# An antibody Fv against a Ligilactobacillus head-tail adaptor protein

We started with an antibody Fv whose VH and VL loops lay across the strands of the target, a head-tail adaptor protein from Ligilactobacillus, and reached a neighbouring helix.

Target: MVKGLNPARMRKRADFGRLASIGKVNPNTGKAIQGFVADFSIWYGDYTLTLSQRLAYHGLDESLARVIFIRHNTKVTEMYKVQLEGKLYDIQEIQADDGLTADGFDLIALKKVKISGK

Starting design: VH: QVQLQQSGPRLVRPSQTLSLTCAISGDSVTSDFVQWSWIRQSPSRGLEWLGRTTIDDEDSDDYAVSVKSRITVNPDTSRNQFTLQLNSVTPEDTALYYCARFRQGDDDGINAFDYWGQGTLVTVSS VL: QSALTQPASVSGSPGQSITISCTGTSSDIGGFNSVSWYQQHPDKAPKVLLYEVSKRPSGVSSRFSGSKSGNTASLTISGLQAEDQADYHCSSYVGNNKYVFGGGTKLTVL

The two are predicted to dock like this:
Amino acid sequence: MVKGLNPARMRKRADFGRLASIGKVNPNTGKAIQGFVADFSIWYGDYTLTLSQRLAYHGLDESLARVIFIRHNTKVTEMYKVQLEGKLYDIQEIQADDGLTADGFDLIALKKVKISGK
Amino acid sequence: QVQLQQSGPRLVRPSQTLSLTCAISGDSVTSDFVQWSWIRQSPSRGLEWLGRTTIDDEDSDDYAVSVKSRITVNPDTSRNQFTLQLNSVTPEDTALYYCARFRQGDDDGINAFDYWGQGTLVTVSS
Amino acid sequence: QSALTQPASVSGSPGQSITISCTGTSSDIGGFNSVSWYQQHPDKAPKVLLYEVSKRPSGVSSRFSGSKSGNTASLTISGLQAEDQADYHCSSYVGNNKYVFGGGTKLTVL
């Protein structure tokens, strides 16, 4: 059993998708309103960081919000937005399991979506 | 072979607590990747998911919003069973109550309720 | 109140094929492959017929098949038999860690 990884906590689904036009328009500006459009979902658990497992996260950004784990799944790539409990995240990094078994787990480092990009 | 056997009273007075028990054979209440759940059925509401066993701390998603303030679903590892407690019942809580196993998984689970108890018709009446 | 719409009843004759619909939105059935179907005979618990749109558990007849198109999932029963007379419920993951049941459909075999 891997410390900090508890499969019993995999009791919620993470929705993977993209931002796209939802077919509505801002009445004040005339611009299309973007929203989250899900493509698929995967069961996940929250991952508790251990002492120095933060090394990859220290090299990235203080905006790290969550780390989750999923069973290894090749559909998951860094292109997706992730919805967890109604909140939207960007994938900062995927640390794939180095194992060769079907029961390997991937870690996904998430940060809050930055809407500004005008 | 998984079997779920329900027990509990069939008549409860308004304002009292409805308590039901679901005994599990052929599986464990502590099994990973399953959610031991209660579902009720009435003519007016159809099938209605009520909640599932808590694991560590209560999660906001463990119970349906409609009953969240009144419900508790607890595992009992020593007897390999789980319970429903629904406080402050009213006649609108009259229903056929089922326990069920939800088997989760992205590849090897079915993401559905694959085993159900026999059902317990509970009447809430003075 | 169900977020998934099923017809209240359908009927068919032995040997026919019938289809029961379960309609949601682009945010649930249209976006996910997480539809399940349950058969419920009178005074019995529901039994899972199909999961993840079209998959059958061991022991379920291949006469039961599932599909989806757009925002509508369908259960098709071919070669209708008297024993198929029952209530049929759909359910779906609807995103944001929520699941719902349809209102149910009574199938009458004439």

Every structure and binding outcome here was predicted by computer, and none was measured. Numbering runs sequentially along each chain, not by an antibody scheme. Binder residues carry VH or VL, and unlabelled residues are the target's.

VH D32 and VH F33 rested against the helix at P7 and A8, while CDR-H3 gathered around W43. CDR-H2 faced R9, R11 and K12, and the VL loops covered R13, D15 and the strand around F40. Each design was made from, and compared with, the best so far, which we will call the parent.

## CDR-H3 and the VL loops along the strands

Put simply, VH Q104V left predicted binding about as tight as before. In CDR-H3, glutamine had leaned on W43 and hydrogen-bonded to the M10 backbone. Valine kept only the packing. Elsewhere, hydrogen bonds to W43 disappeared and salt bridges to K12 and R71 formed, perhaps in compensation. The parent stayed.

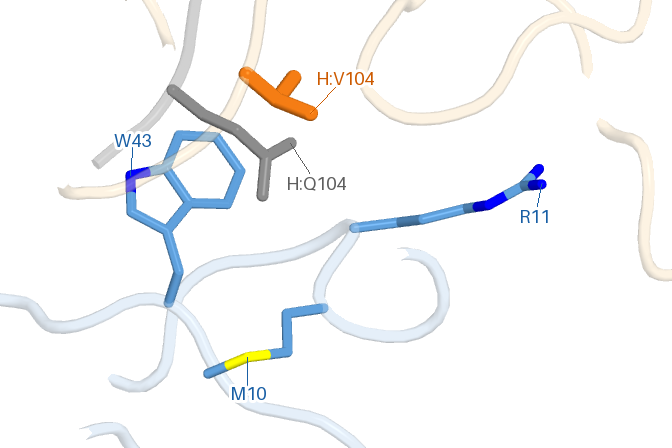
VH Q104V near M10, R11 and W43, with the old side chain gray, the new one orange and target residues blue. Only one of the repeated predictions is pictured each time, with dashes for its possible hydrogen bonds; the discussion ignores those that don't recur across predictions.

For the VH Q104Y + VL N97E variant, predicted binding deteriorated sharply, and the model could not place the binder reliably. In the parent, VL N97 of CDR-L3 had lain against K12 and bonded to the R13 backbone. Two backbone-binding amides were thus replaced together, and we cannot blame either replacement alone.

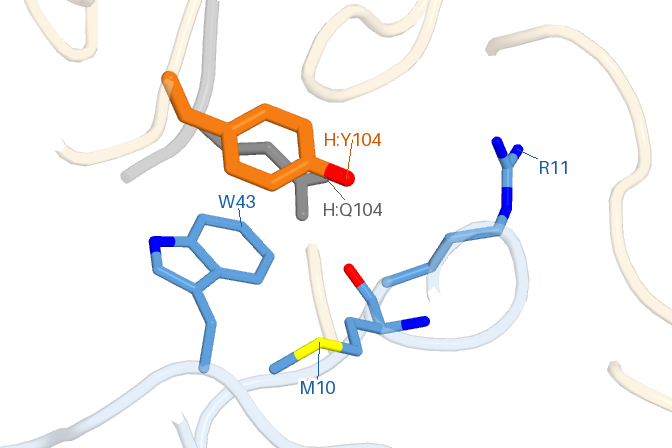
VH Q104Y near M10, R11 and W43, laid onto the parent's pose.

With VL S34D, modelled binding improved. The CDR-L1 serine had hydrogen-bonded to R13, and aspartate turned that contact into a salt bridge. A short, negatively charged side chain probably suited the positive arginine better than a neutral hydroxyl did. This design became the parent.

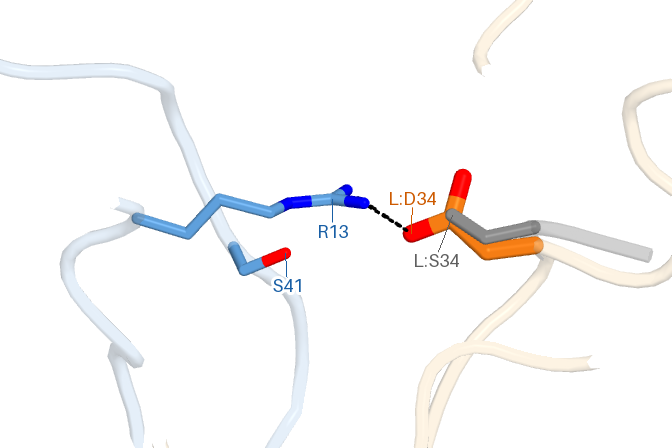
VL S34D beside R13 and S41.

VL Y93T was worth a look, because it hardly moved predicted binding. The CDR-L3 tyrosine had covered R13 and D15 and hydrogen-bonded to D15, whereas threonine made no lasting contact. The binder shifted, bringing VH I55 against A8 and R9 and bonding the VH G105 backbone to W43, which may have offset the loss. Tyrosine was retained.

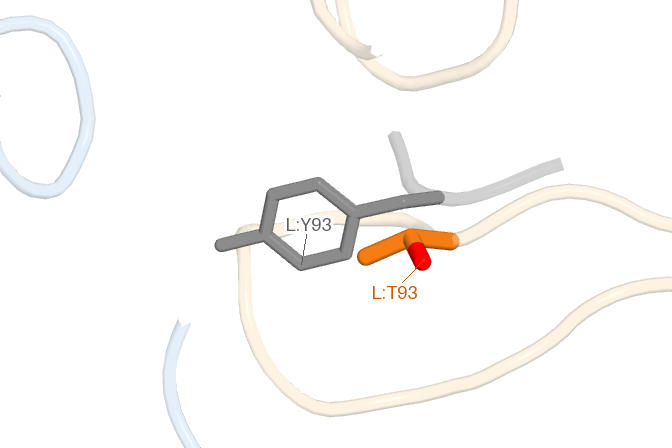
VL Y93T, with the parent laid onto the new pose and no target residue close enough to draw.

The model's verdict on VL N97Q was essentially unaltered binding. Glutamine, one carbon longer, still touched K12 and bonded to the R13 backbone, so either amide apparently served. The parent was unchanged.

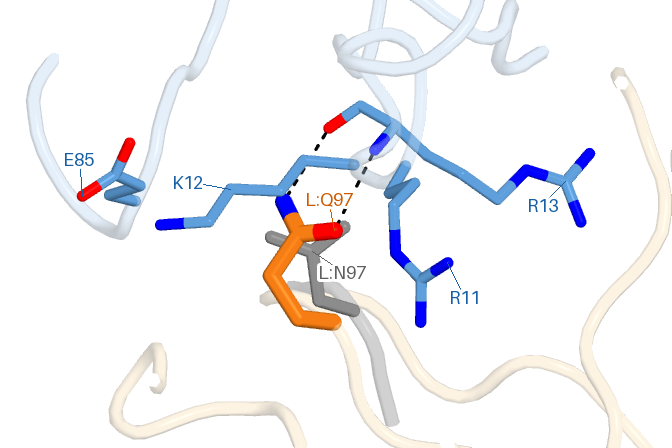
VL N97Q among R11, K12, R13 and E85.

## CDR-L1 and the strand around A38

In short, VL F32Y + VL N96G was predicted to stick much as the parent did. VL F32 had nestled against D15, A38, F40 and S41, but tyrosine only grazed D15, E85 and G86. Glycine gave up the contacts of VL N96 with those last three residues. New contacts elsewhere, including a salt bridge from VH D107 to K75, may have compensated. Neither replacement was kept.

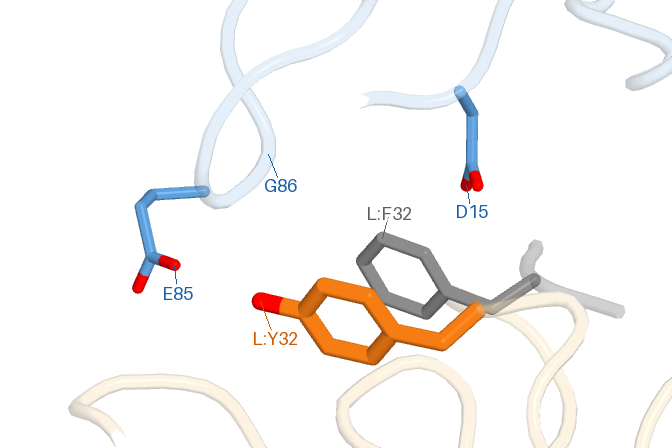
VL F32Y near D15, E85 and G86, with the parent laid onto the new pose.

For the VL G31S variant, computed binding improved. Glycine had merely brushed A38, D39 and F40. Serine settled against A38 and hydrogen-bonded to its backbone, suggesting that a small polar side chain could fasten this loose edge. It joined VL S34D in the new parent.

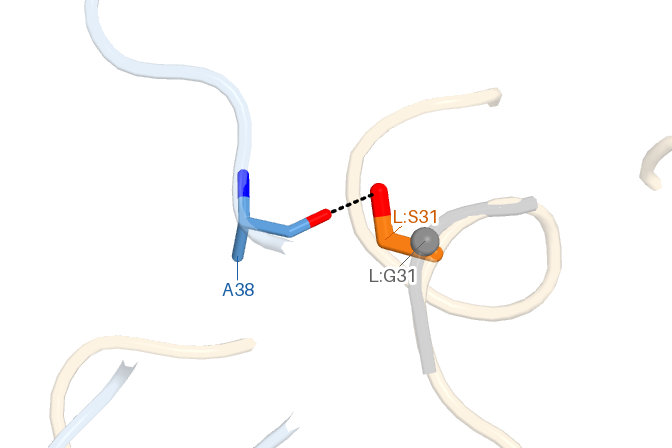
VL G31S beside A38.

## Around R11, W43 and the helix

With VH I55V + VH Q104F, predicted binding strengthened. In CDR-H2, the shorter valine nearly lost touch with R11. Phenylalanine gave up glutamine's bond to M10 but lay against both R11 and W43, plausible partners for an aromatic ring. VH R52 also left R11, losing a hydrogen bond but separating two positive charges, and VH Q35 bonded to that backbone instead. This comparison could not divide the credit, and both replacements went forward.

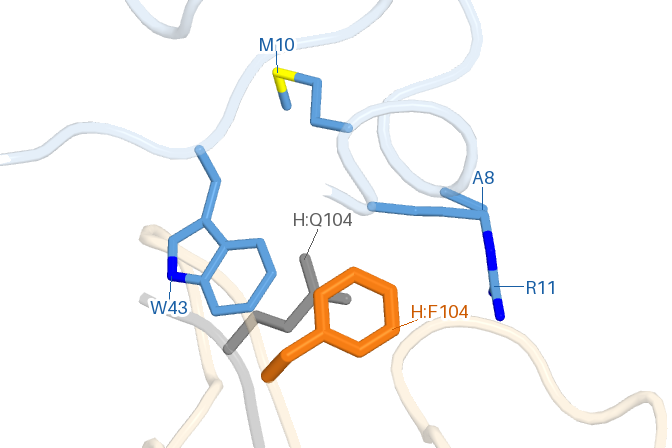
VH Q104F among A8, M10, R11 and W43.

VH D106Q + VL Y93Q deserved a look, because it severely impaired predicted binding. The parent's aspartate had touched W43 and bonded to its backbone, while its tyrosine had held R13 and D15. Disturbing both patches may have been too much, but no dependable pose emerged to show why. The pair was dropped.

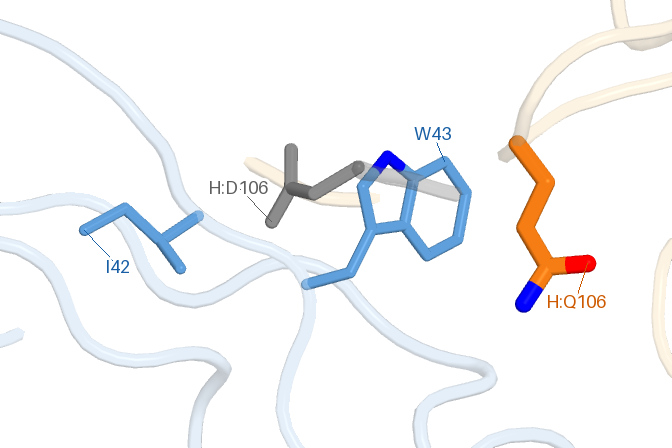
VH D106Q near I42 and W43, laid onto the parent's pose.

For VH F33Y, the model returned roughly unaltered binding. Either ring in CDR-H1 rested on P7 and A8, and the added hydroxyl made no new bond to the target. The parent kept phenylalanine.

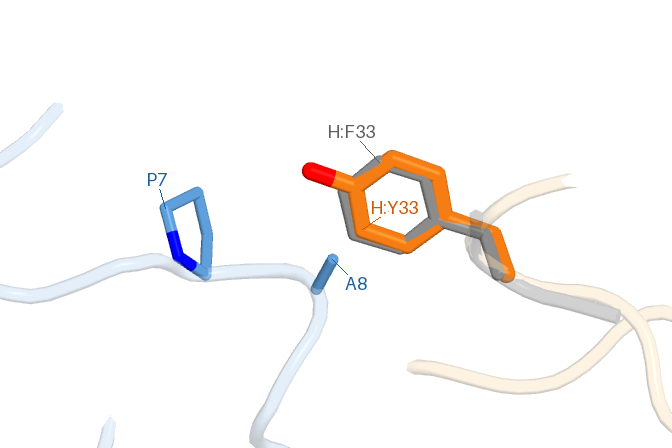
VH F33Y against P7 and A8.

Put simply, VH V55I was expected to hold on about as tightly as the parent. Restoring isoleucine restored the packing against R11 without evident benefit, so valine stayed. This suggested that the earlier paired gain had come mainly from VH Q104F.

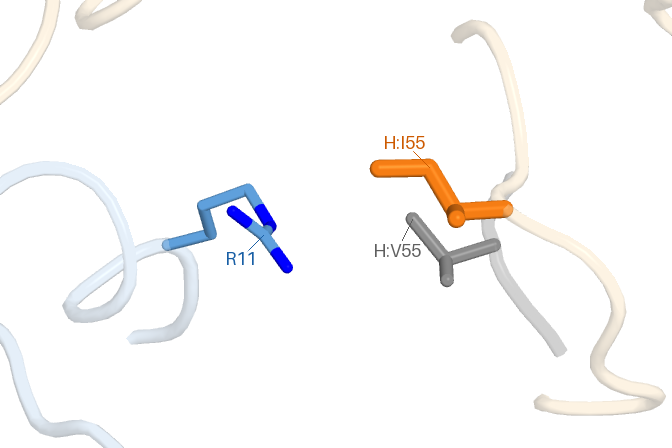
VH V55I beside R11.

## CDR-L3 and CDR-H3 across the centre

For the VL Y93F variant, predicted binding fell steeply. Without the hydroxyl, the bond to D15 was gone, and the binder sat differently, with the ring against K12, R13 and W43. Yet threonine had lost that bond at no clear cost in an earlier parent, so the missing bond alone did not explain the result.

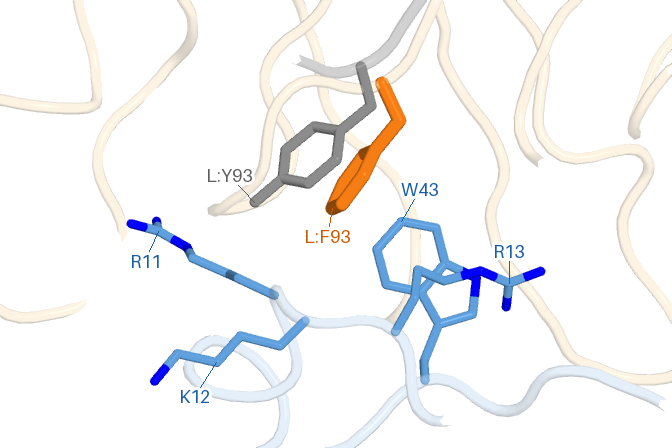
VL Y93F near R11, K12, R13 and W43, with the parent laid onto the new pose.

With VH F33S + VL Y93T, modelled binding weakened greatly, leaving no trustworthy arrangement to inspect. The pair removed one ring from P7 and A8 and another from R13 and D15. VL Y93T had been tolerated alone, but the parent had since changed, so the cause could have been either replacement or both.

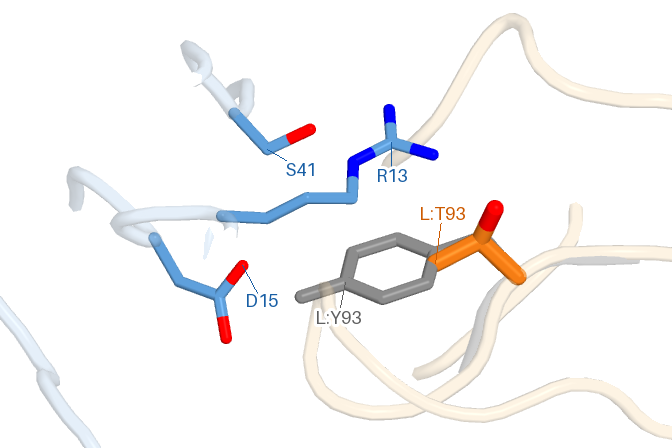
VL Y93T near R13, D15 and S41, laid onto the parent's pose.

VH F104G merited attention, because it left predicted binding about level. Glycine lost the ring's packing on R11 and scarcely reached W43. Meanwhile VH F33 moved from the helix to M10, and both it and VH D32 bonded to the M10 backbone. That rearrangement may have made up for the ring. The parent kept phenylalanine.

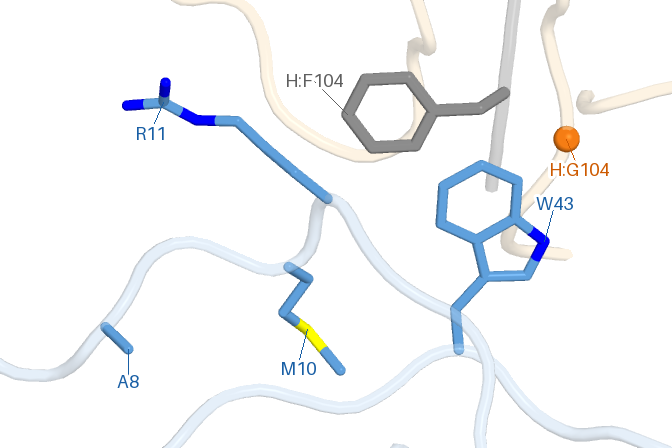
VH F104G among A8, M10, R11 and W43.

The prediction for VL Y93D was badly impaired binding, with the binder's position uncertain. Aspartate removed the ring and would have put a negative charge near D15, tyrosine's hydrogen-bond partner. Repulsion was a plausible contributor, and the replacement was not kept.

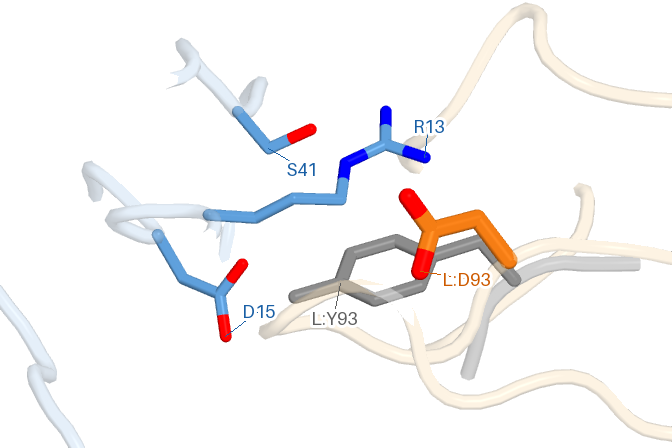
VL Y93D near R13, D15 and S41, laid onto the parent's pose.

Quite simply, VL N97Y made the binder stick far less tightly in the prediction, and no reliable complex emerged. Asparagine had fitted against K12 and R13 and bonded to the R13 backbone. Glutamine had preserved that bond, whereas a bulky ring probably could not. The parent stood.

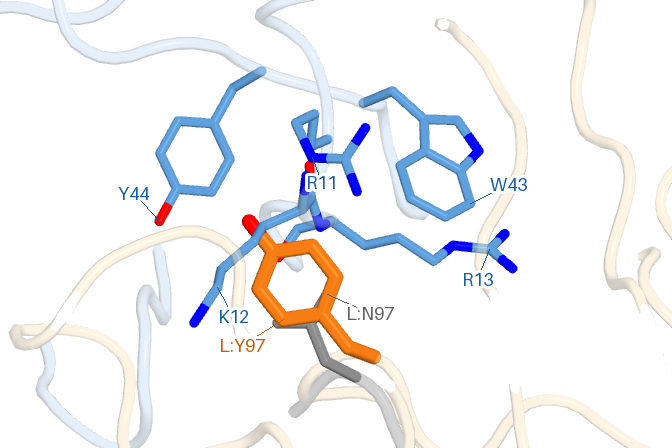
VL N97Y near R11, K12, R13, W43 and Y44, laid onto the parent's pose.

## The whole interface

The best design carried VH I55V + VH Q104F + VL G31S + VL S34D. Its predicted binding was far better than the starting design's, and its interface was modelled with confidence.

Best design: VH: QVQLQQSGPRLVRPSQTLSLTCAISGDSVTSDFVQWSWIRQSPSRGLEWLGRTTVDDEDSDDYAVSVKSRITVNPDTSRNQFTLQLNSVTPEDTALYYCARFRFGDDDGINAFDYWGQGTLVTVSS VL: QSALTQPASVSGSPGQSITISCTGTSSDIGSFNDVSWYQQHPDKAPKVLLYEVSKRPSGVSSRFSGSKSGNTASLTISGLQAEDQADYHCSSYVGNNKYVFGGGTKLTVL

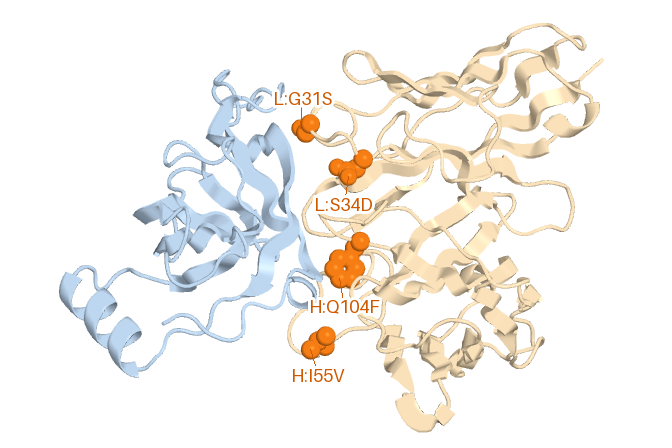
The final complex, with the target pale blue, the binder pale orange and side chains that differ from the start as orange spheres.

So what did this target want? The predictions favored an acid at VL 34 to meet R13, and a small hydrogen-bonding side chain at VL 31 for the A38 backbone. They favored keeping an amide at VL 97 and tyrosine at VL 93, along the stretch from K12 to D15. On the VH side, phenylalanine at 104 suited R11 and W43, although glycine did about as well. Either phenylalanine or tyrosine at VH 33 covered the helix, and VH 55 accepted valine or isoleucine. Around these, VH aspartates paired with K12 and R71.

The predictions argued against phenylalanine or aspartate at VL 93 and tyrosine at VL 97. They also disfavored every tested pair that changed one of those two positions together with a VH contact.